Mutating a nanobody against Doc toxin

The target was the Death on curing protein (Doc toxin) from Rhodopirellula: MKIQLSKAAANDIHEIETYTLSNFGTSQTLDFLGKLEDALTLISTQSAMGTLRPEFDPPNHQFRYQAILRSFIVVYEEHEESLLVAQIIHGSRNLLSELLRESGDETE

The starting nanobody, numbered sequentially rather than by an antibody scheme: EVQLQESGGGLVQAGGSLRLSCAASGSTVIFLRMGWYRQAPGKQREVVAVITGNGLPIYVDSVKGRFTISRDNAKNTVYLQMNSLKPEDTAVYYCNVKTIIDGGKEEWGKGTLVTVSS

Computed backbone of the complex, before any changes:
């Protein structure tokens, strides 16, 4: 499935990259980039893995929320031929725990 | 299918310069990053420089100030300008990209040899 980044999501990634490089250096930034790339790749092939959160959805949209890297949430929506990443946000501890719980316990 | 073709390697004296190029062909996919790695005889492959999809260059300390990575998105090509070359820069240099295609894959070029003589 083809993945698309909104302008907002591309800017989110750029801010995280720049912050990580400035504060933690090259090794940490390359590690983050690799993990982010792997996470987006996984979402592009398993688009139903993210959690639906109807309380955040505007009319006629179904966003999915996927916690990644223990610190970030990918907000995305599947379209007919593509998957649109709308945002990548820093998750609060409570929201991250809630999303991990919703995804975690069933082995069906 | 993405294919990578490196060029620009060769033999150069210490203090000299080379420019490596790597063209990606076979698809119009979005690359999250492009980069250069190198492997000297008897050593593990190591990162040299990476440029992100948003154009942020990232260098290992040993090449910072001497090497410059850039990309041309219209040509899906990444470049490495290598200045002030040292014998310890001698290695096979590999182009690397990360793609978002079904299953997502890291792709490697075949490598181009850079030899820096003292």
């Amino acid at each position: 499935m083809k993945i698309q980044l909104s302008k907002a999501a591309a800017n989110d990634i750029h801010e995280i990259e720049t912050y990580t490089l400035s504060n933690f250096g090259t090794s940490q930034t390359l590690d983050f980039l690799g993990k982010l790339e792997d996470a987006l790749t996984l979402i592009s092939t398993q688009s139903a893995m993210g959690t639906l959160r109807p309380e955040f959805d505007p009319p006629n949209h179904q966003f999915r929320y996927q916690a990644i890297l223990r610190s970030f949430i990918v907000v995305y929506e599947e379209h007919e031929e593509s998957l649109l990443v709308a945002q990548i946000i820093h998750g609060s501890r409570n929201l991250l725990s809630e999303l991990l719980r919703e995804s975690g316990d069933e082995t069906e | 299918e993405v294919q990578l073709q490196e060029s620009g390697g060769g033999l150069v004296q210490a203090g000299g310069s080379l420019r490596l190029s790597c063209a990606a062909s076979g698809s119009t996919v979005i690359f999250l990053r492009m980069g250069w790695y190198r492997q000297a005889p008897g050593k593990q492959r190591e990162v040299v420089a990476v440029i992100t999809g948003n154009g942020l260059p990232i260098y290992v300390d040993s090449v910072k100030g001497r090497f410059t990575i850039s990309r041309d998105n219209a040509k899906n090509t990444v470049y490495l300008q290598m200045n002030s070359l040292k014998p310890e820069d001698t290695a096979v240099y590999y182009c690397n990209v990360k793609t978002i295609i079904d299953g997502g894959k890291e792709e490697w070029g075949k490598g181009t040899l850079v030899t820096v003589s003292s």

All structures and mutation effects described here were inferred from computer predictions, and none was measured.

Step 1. L56I + I100M was tried on the starting design, the first incumbent (the best design so far). In the binder, L56 of CDR2 had rested against target E17 and L21, and I100 of CDR3 against target I3. The pair was computed to be unfavorable. The variant could not be placed reliably on the target. Both replacements were still hydrophobic, so shape may have mattered at one or both sites.

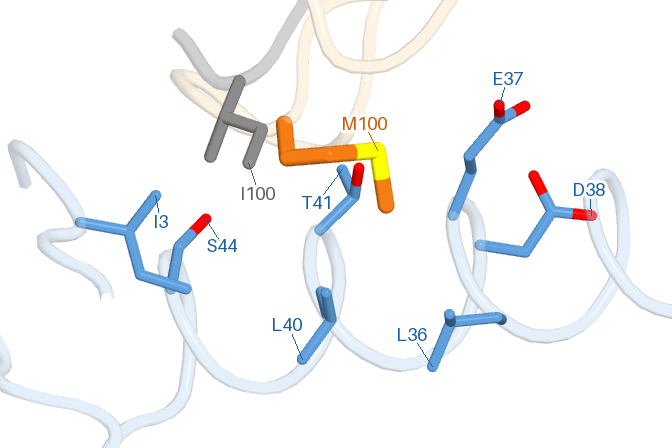
I100M laid onto the earlier pose near target I3, E37 and L40, with the old side chain gray, the new one orange and target residues blue. Here and below, any dashes link polar atoms that lie close in one sampled model; a bond that most other predictions lack is treated as absent in the text.

Step 2. T52D replaced a CDR2 threonine that hydrogen-bonded to target E17 and touched L33. Predicted affinity fell, and the binding arrangement became uncertain. Aspartate probably removed a hydrogen-bond donor while setting one negative charge beside another.

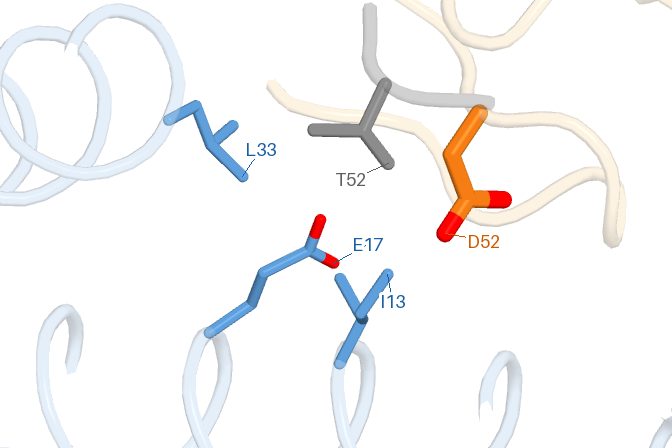
T52D with target I13, E17 and L33.

Step 3. N54W altered a CDR2 asparagine lying against target H14. It came out behind in the prediction, with no dependable model of the complex. The large indole ring may have crowded a helix surface that accommodated a small polar group.

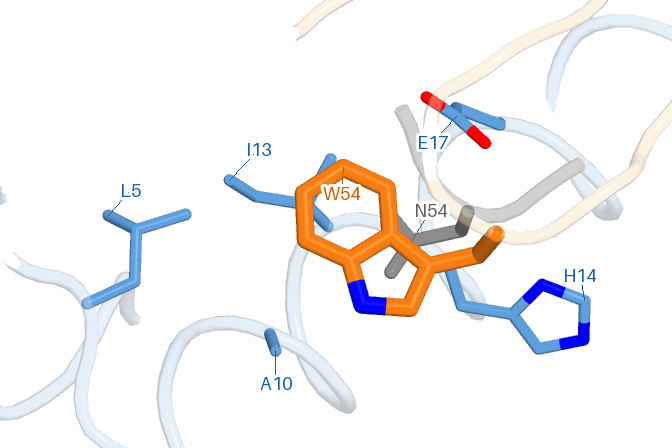
N54W with target A10, I13, H14 and E17.

Step 4. G104P changed a CDR3 glycine that only grazed target T41. The mutation was predicted to be advantageous and became the incumbent. Proline lay against target I3, L40 and T41, and binder I100 now reached target L5, although binder K98 lost its salt bridge to target D38. The ring probably supplied nonpolar surface where glycine had offered almost none.

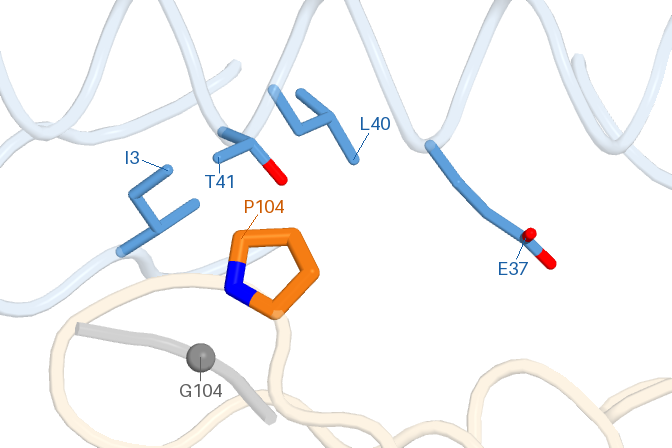
G104P near target I3, L40 and T41, with the old binder laid onto the new pose.

Step 5. P104F exchanged that proline, seated on target I3, L40 and T41, for an aromatic residue. Predicted affinity was about unchanged, and proline stayed. Phenylalanine kept I3 and L40 and touched E37 in place of T41. Either nonpolar ring seemed to serve, suggesting that proline's rigidity was not essential.

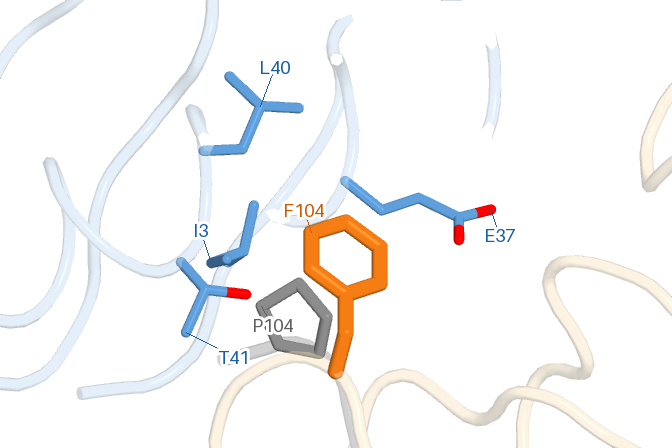
P104F with target I3, E37, L40 and T41.

Step 6. D102K reversed the charge of a CDR3 residue in light contact with target M1 and K2. Predicted affinity fell sharply, and no trustworthy pose emerged. Target K2 and the nearby amino terminus would both be positive, so they plausibly favored aspartate and repelled lysine.

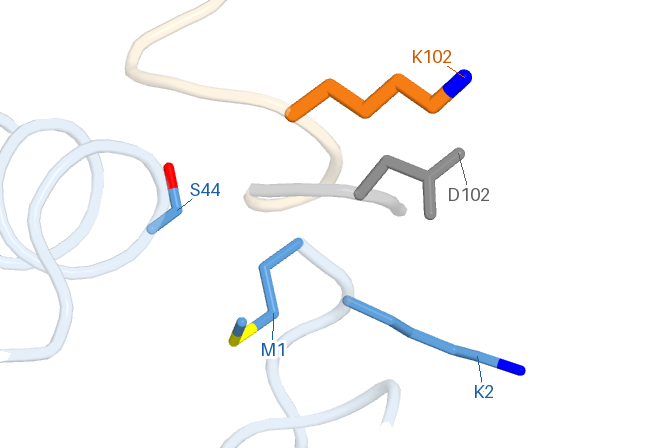
D102K laid onto the earlier pose near target M1, K2 and S44.

Step 7. L56R + I100T made two hydrophobic binder residues polar. L56 had covered target E17 and L21, and I100 had touched target I3 and L5. The pair was computed to be strongly unfavorable, and the variant's position on the target was unresolved. Arginine might have paired with E17, but lost nonpolar packing at either site could have outweighed any such gain.

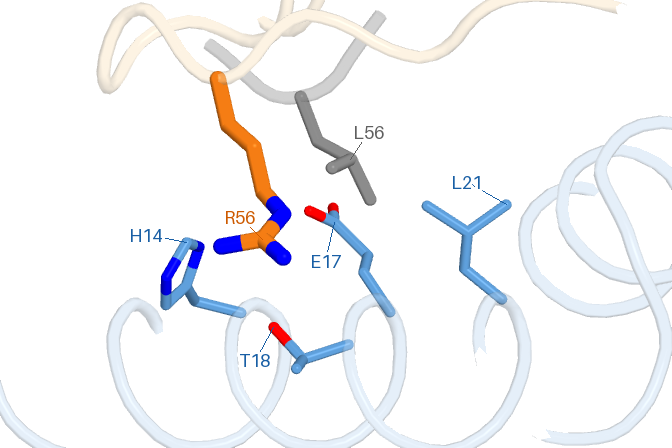
L56R with target H14, E17, T18 and L21.

Step 8. G103Y added a large side chain to a CDR3 residue whose backbone hydrogen-bonded to that of target M1. It was predicted to be tolerated, without gain, and was not kept. Tyrosine found no lasting partner, and contacts of binder V47 with target L30 and binder P104 with target L40 disappeared. The bond to M1 was apparently dispensable.

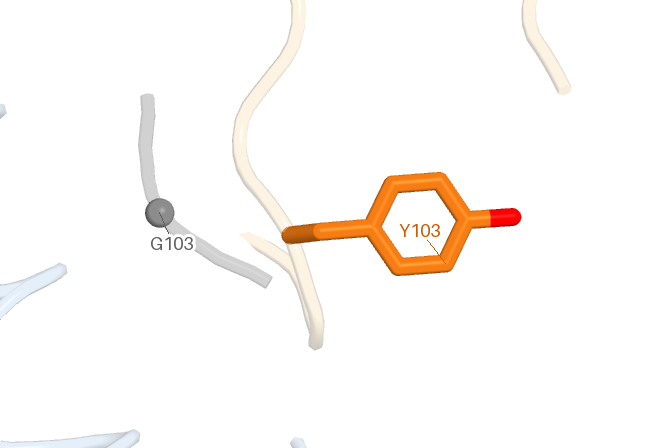
G103Y, with the old binder laid onto the new pose and no target residue close enough to draw.

Step 9. I58W + I100R changed a CDR2 isoleucine nestled among target L21, T26, T29 and L30, along with the CDR3 isoleucine on target I3 and L5. The variant came out far behind in the prediction and had no well-defined pose. Tryptophan may have been too bulky, or arginine ill suited to hydrophobic neighbors; the two effects could not be separated.

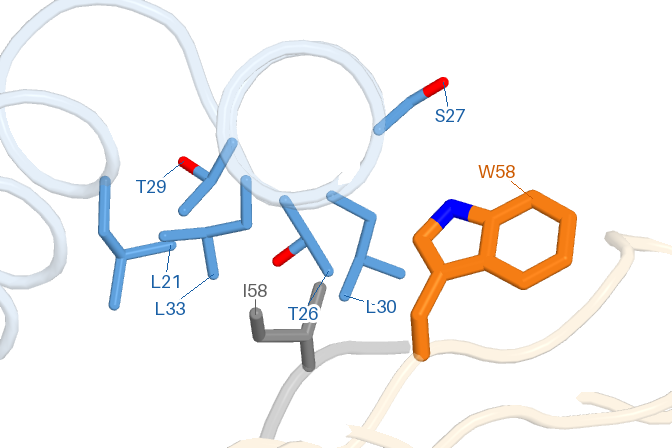
I58W with target L21, T26, T29 and L30.

Step 10. T52R + P104R replaced the binder's hydrogen-bond partner for target E17 and its proline on target I3, L40 and T41. The combination was predicted to be severely damaging, leaving the docking in doubt. Arginine offered a charge complementary to E17, but it may have been too long for position 52, too polar for position 104, or both.

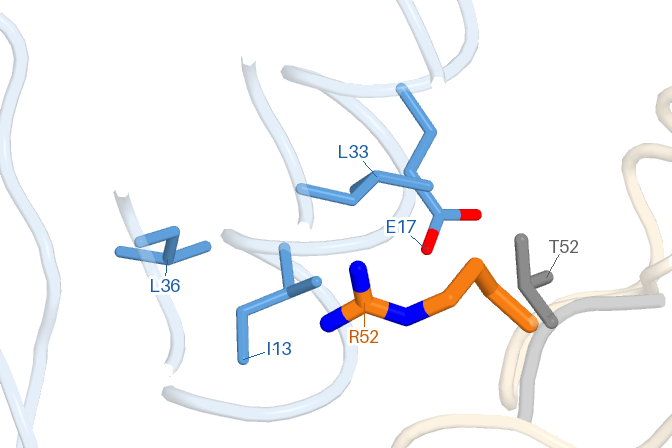
T52R with target I13, E17, L33 and L36.

Step 11. L56Y + D102S altered the binder leucine on target E17 and L21 and the aspartate at the edge of target M1 and K2. Predicted affinity fell steeply, and the model settled on no credible complex. Added bulk at 56 or lost charge at 102 could have been responsible.

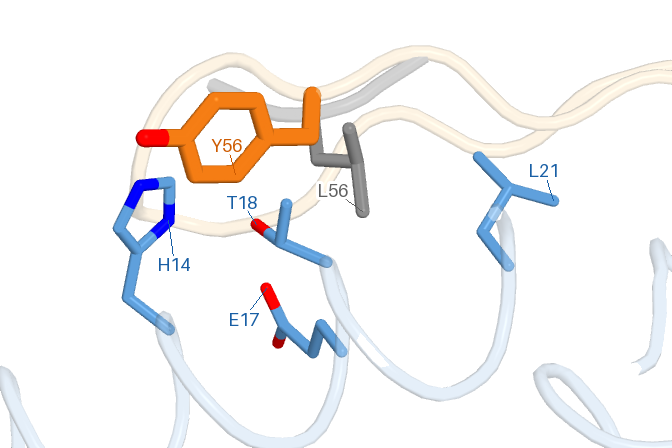
L56Y laid onto the earlier pose near target H14, E17, T18 and L21.

Step 12. T28I + I30S changed two CDR1 residues, neither in sustained contact with the target. The pair was computed to be favorable and was carried forward. The new residues also stayed clear of the target, and binder P104 lost its contact with target L40. The contacts did not explain the gain.

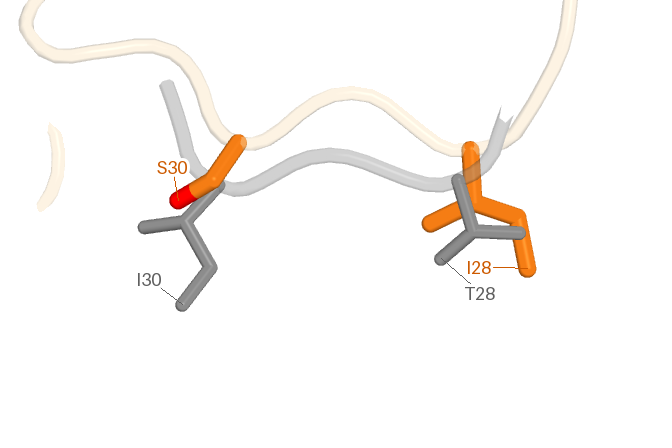
T28I + I30S, with no target residue close enough to draw.

Step 13. I100V + D102S shortened the binder isoleucine on target I3 and L5 and neutralized the aspartate that brushed target K2. The variant came out behind in the prediction. Valine retained I3 but no longer reached L5, and serine made no regular contact. Reduced hydrophobic coverage, lost electrostatic attraction or both were plausible causes.

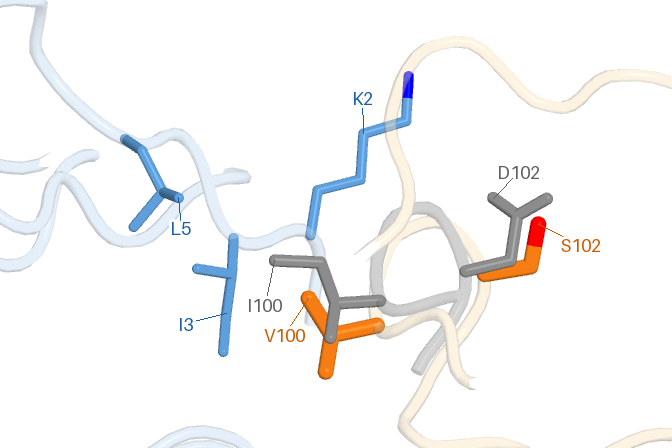
I100V + D102S with target K2, I3 and L5.

Step 14. I100F enlarged the same binder isoleucine on target I3 and L5. Predicted affinity rose, and this variant became the incumbent. Phenylalanine kept those contacts and extended to target E37 and L40. Elsewhere, binder F31 settled against target L5 and I13, and binder N54 hydrogen-bonded to target E17, while binder L32 left target E37. The broad ring probably filled the space between the target's strand and helix more completely.

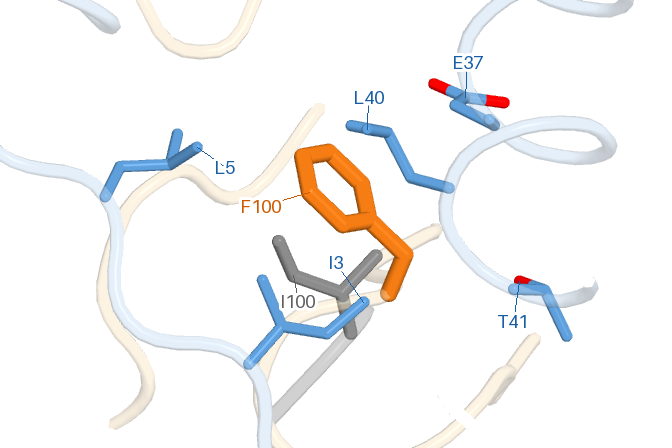
I100F with target I3, L5, E37, L40 and T41.

Step 15. D102L put a similarly sized but nonpolar residue in place of the binder aspartate skimming target K2. It was predicted to be highly damaging. Leucine did not engage the target, and neighboring binder I101 lost its hold on target L5. Together with step 6, this suggested that the negative charge mattered despite scant direct contact, though aspartate might also have supported the loop's shape.

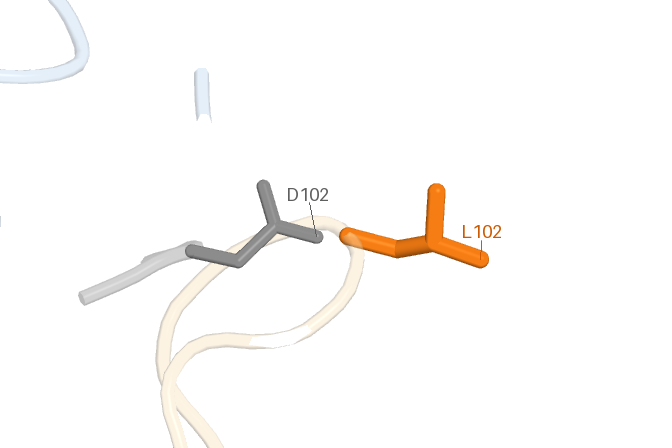
D102L, with the old binder laid onto the new pose and no target residue close enough to draw.

Step 16. K105I replaced a CDR3 lysine that had no persistent target contact. The mutation was computed to be roughly neutral, so the incumbent stood. Isoleucine likewise stayed out of the interface. The hydrogen bond from binder N54 to target E17 vanished, apparently at little cost.

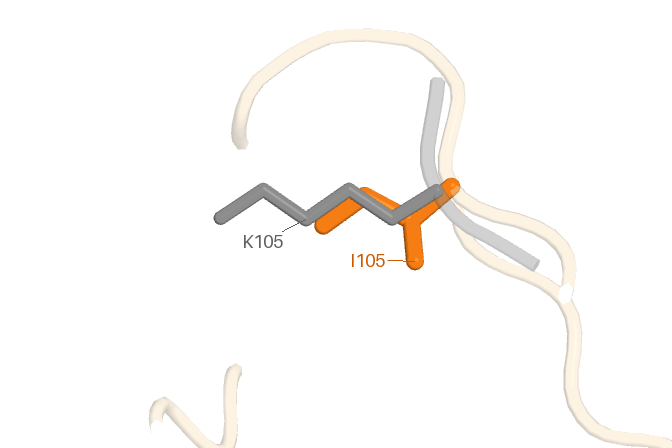
K105I, with no target residue close enough to draw.

Step 17. F100I + K105P returned the binder phenylalanine on target I3, L5, E37 and L40 to isoleucine, and put proline at the noncontacting position 105. The pair came out far behind in the prediction. Isoleucine touched only I3 and L5, and the gains of binder F31 and N54 from step 14 were undone. Binder L32 regained target E37, and binder D102 bonded to the backbone of target M1. Losing the aromatic ring probably contributed, but proline may also have strained the loop.

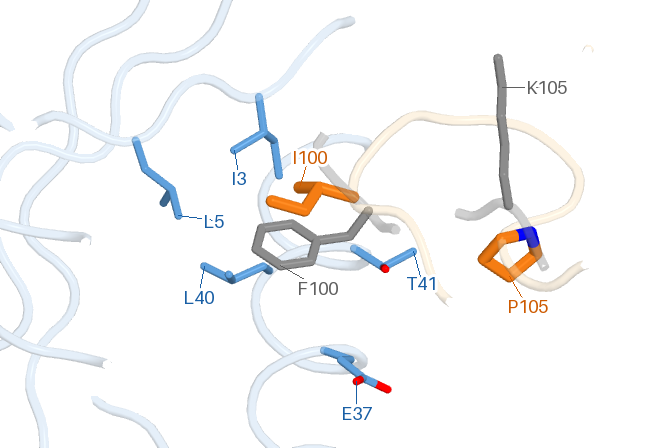
F100I + K105P with target I3, L5, E37, L40 and T41.

Step 18. V29S + T99D changed a CDR1 residue and a CDR3 residue, both without stable target contacts. The pair was predicted to be advantageous and joined the incumbent. Neither new side chain engaged the target, but binder I101 gained packing against target K2 and I3. The binder also gave up the N54 hydrogen bond and the K98 salt bridge, to target E17 and E37 respectively, and the F100 contact with target L5. An indirect adjustment of CDR3 was a possible explanation, and neither mutation could be credited alone.

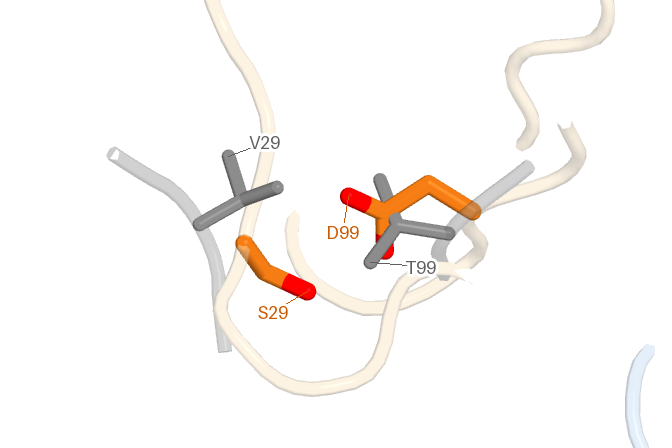
V29S + T99D, with no target residue close enough to draw.

Step 19. F100D + I101A replaced adjacent hydrophobic CDR3 residues. F100 had contacted target I3, E37 and L40, while I101 lay along target K2, I3 and L5 and shared a backbone hydrogen bond with I3. The pair was computed to be very unfavorable. Aspartate barely reached K2 and I3, alanine disengaged, and binder F31 and R33 lost their nonpolar partners. New contacts from binder R33 and K98 to target E37, and from binder G103 to target M1, did not compensate. The mutations had probably dismantled the hydrophobic packing around the target's strand.

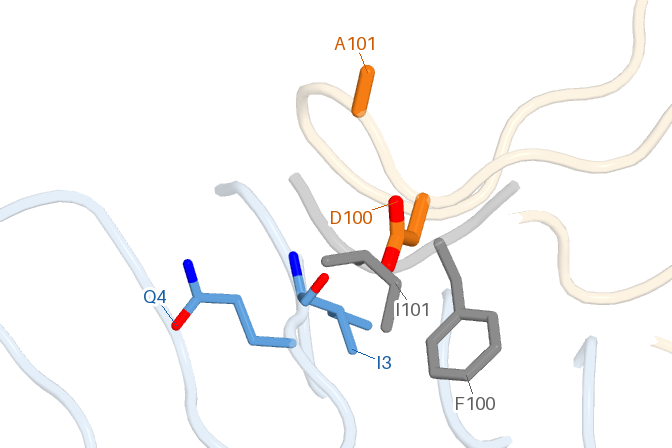
F100D + I101A near target I3 and Q4, with the old binder laid onto the new pose.

The best design was the incumbent from step 18, carrying T28I + V29S + I30S + T99D + I100F + G104P. It came out far ahead of the start in the prediction, with a confidently modelled interface.

Its sequence was: EVQLQESGGGLVQAGGSLRLSCAASGSISSFLRMGWYRQAPGKQREVVAVITGNGLPIYVDSVKGRFTISRDNAKNTVYLQMNSLKPEDTAVYYCNVKDFIDGPKEEWGKGTLVTVSS

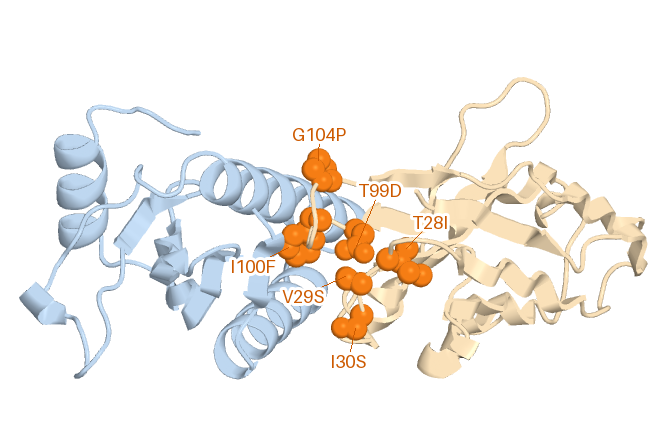
The final complex, with the target pale blue, the binder pale orange and side chains that differ from the start as orange spheres.

The predictions favored hydrophobic coverage of the target's strand at I3 and L5 and the neighboring helices. Binder F100 bridged target I3, E37 and L40, I101 paired with the strand, and F31 covered target L5 and I13. Position 100 did best with phenylalanine, and 104 with a nonpolar ring. Aspartate was preferred at 102, beside target K2, where lysine and leucine were each predicted to be very costly.

Along the target's helices, the predictions favored keeping small, neutral polar residues at binder 52 and 54, facing target E17 and H14; an acid at 52 and tryptophan at 54 were choices to avoid. Aliphatic L56 and I58 around target L21 were never bettered, though they were changed only alongside other mutations. Binder V47 and V50 on target L30, Y59 bonded to target T26, and the R33 salt bridge to target E37 completed the interface but went untested. Overall, the predictions favored closely fitted nonpolar side chains and an acid near the target's amino terminus, and disfavored variants that placed charges on the hydrophobic patches.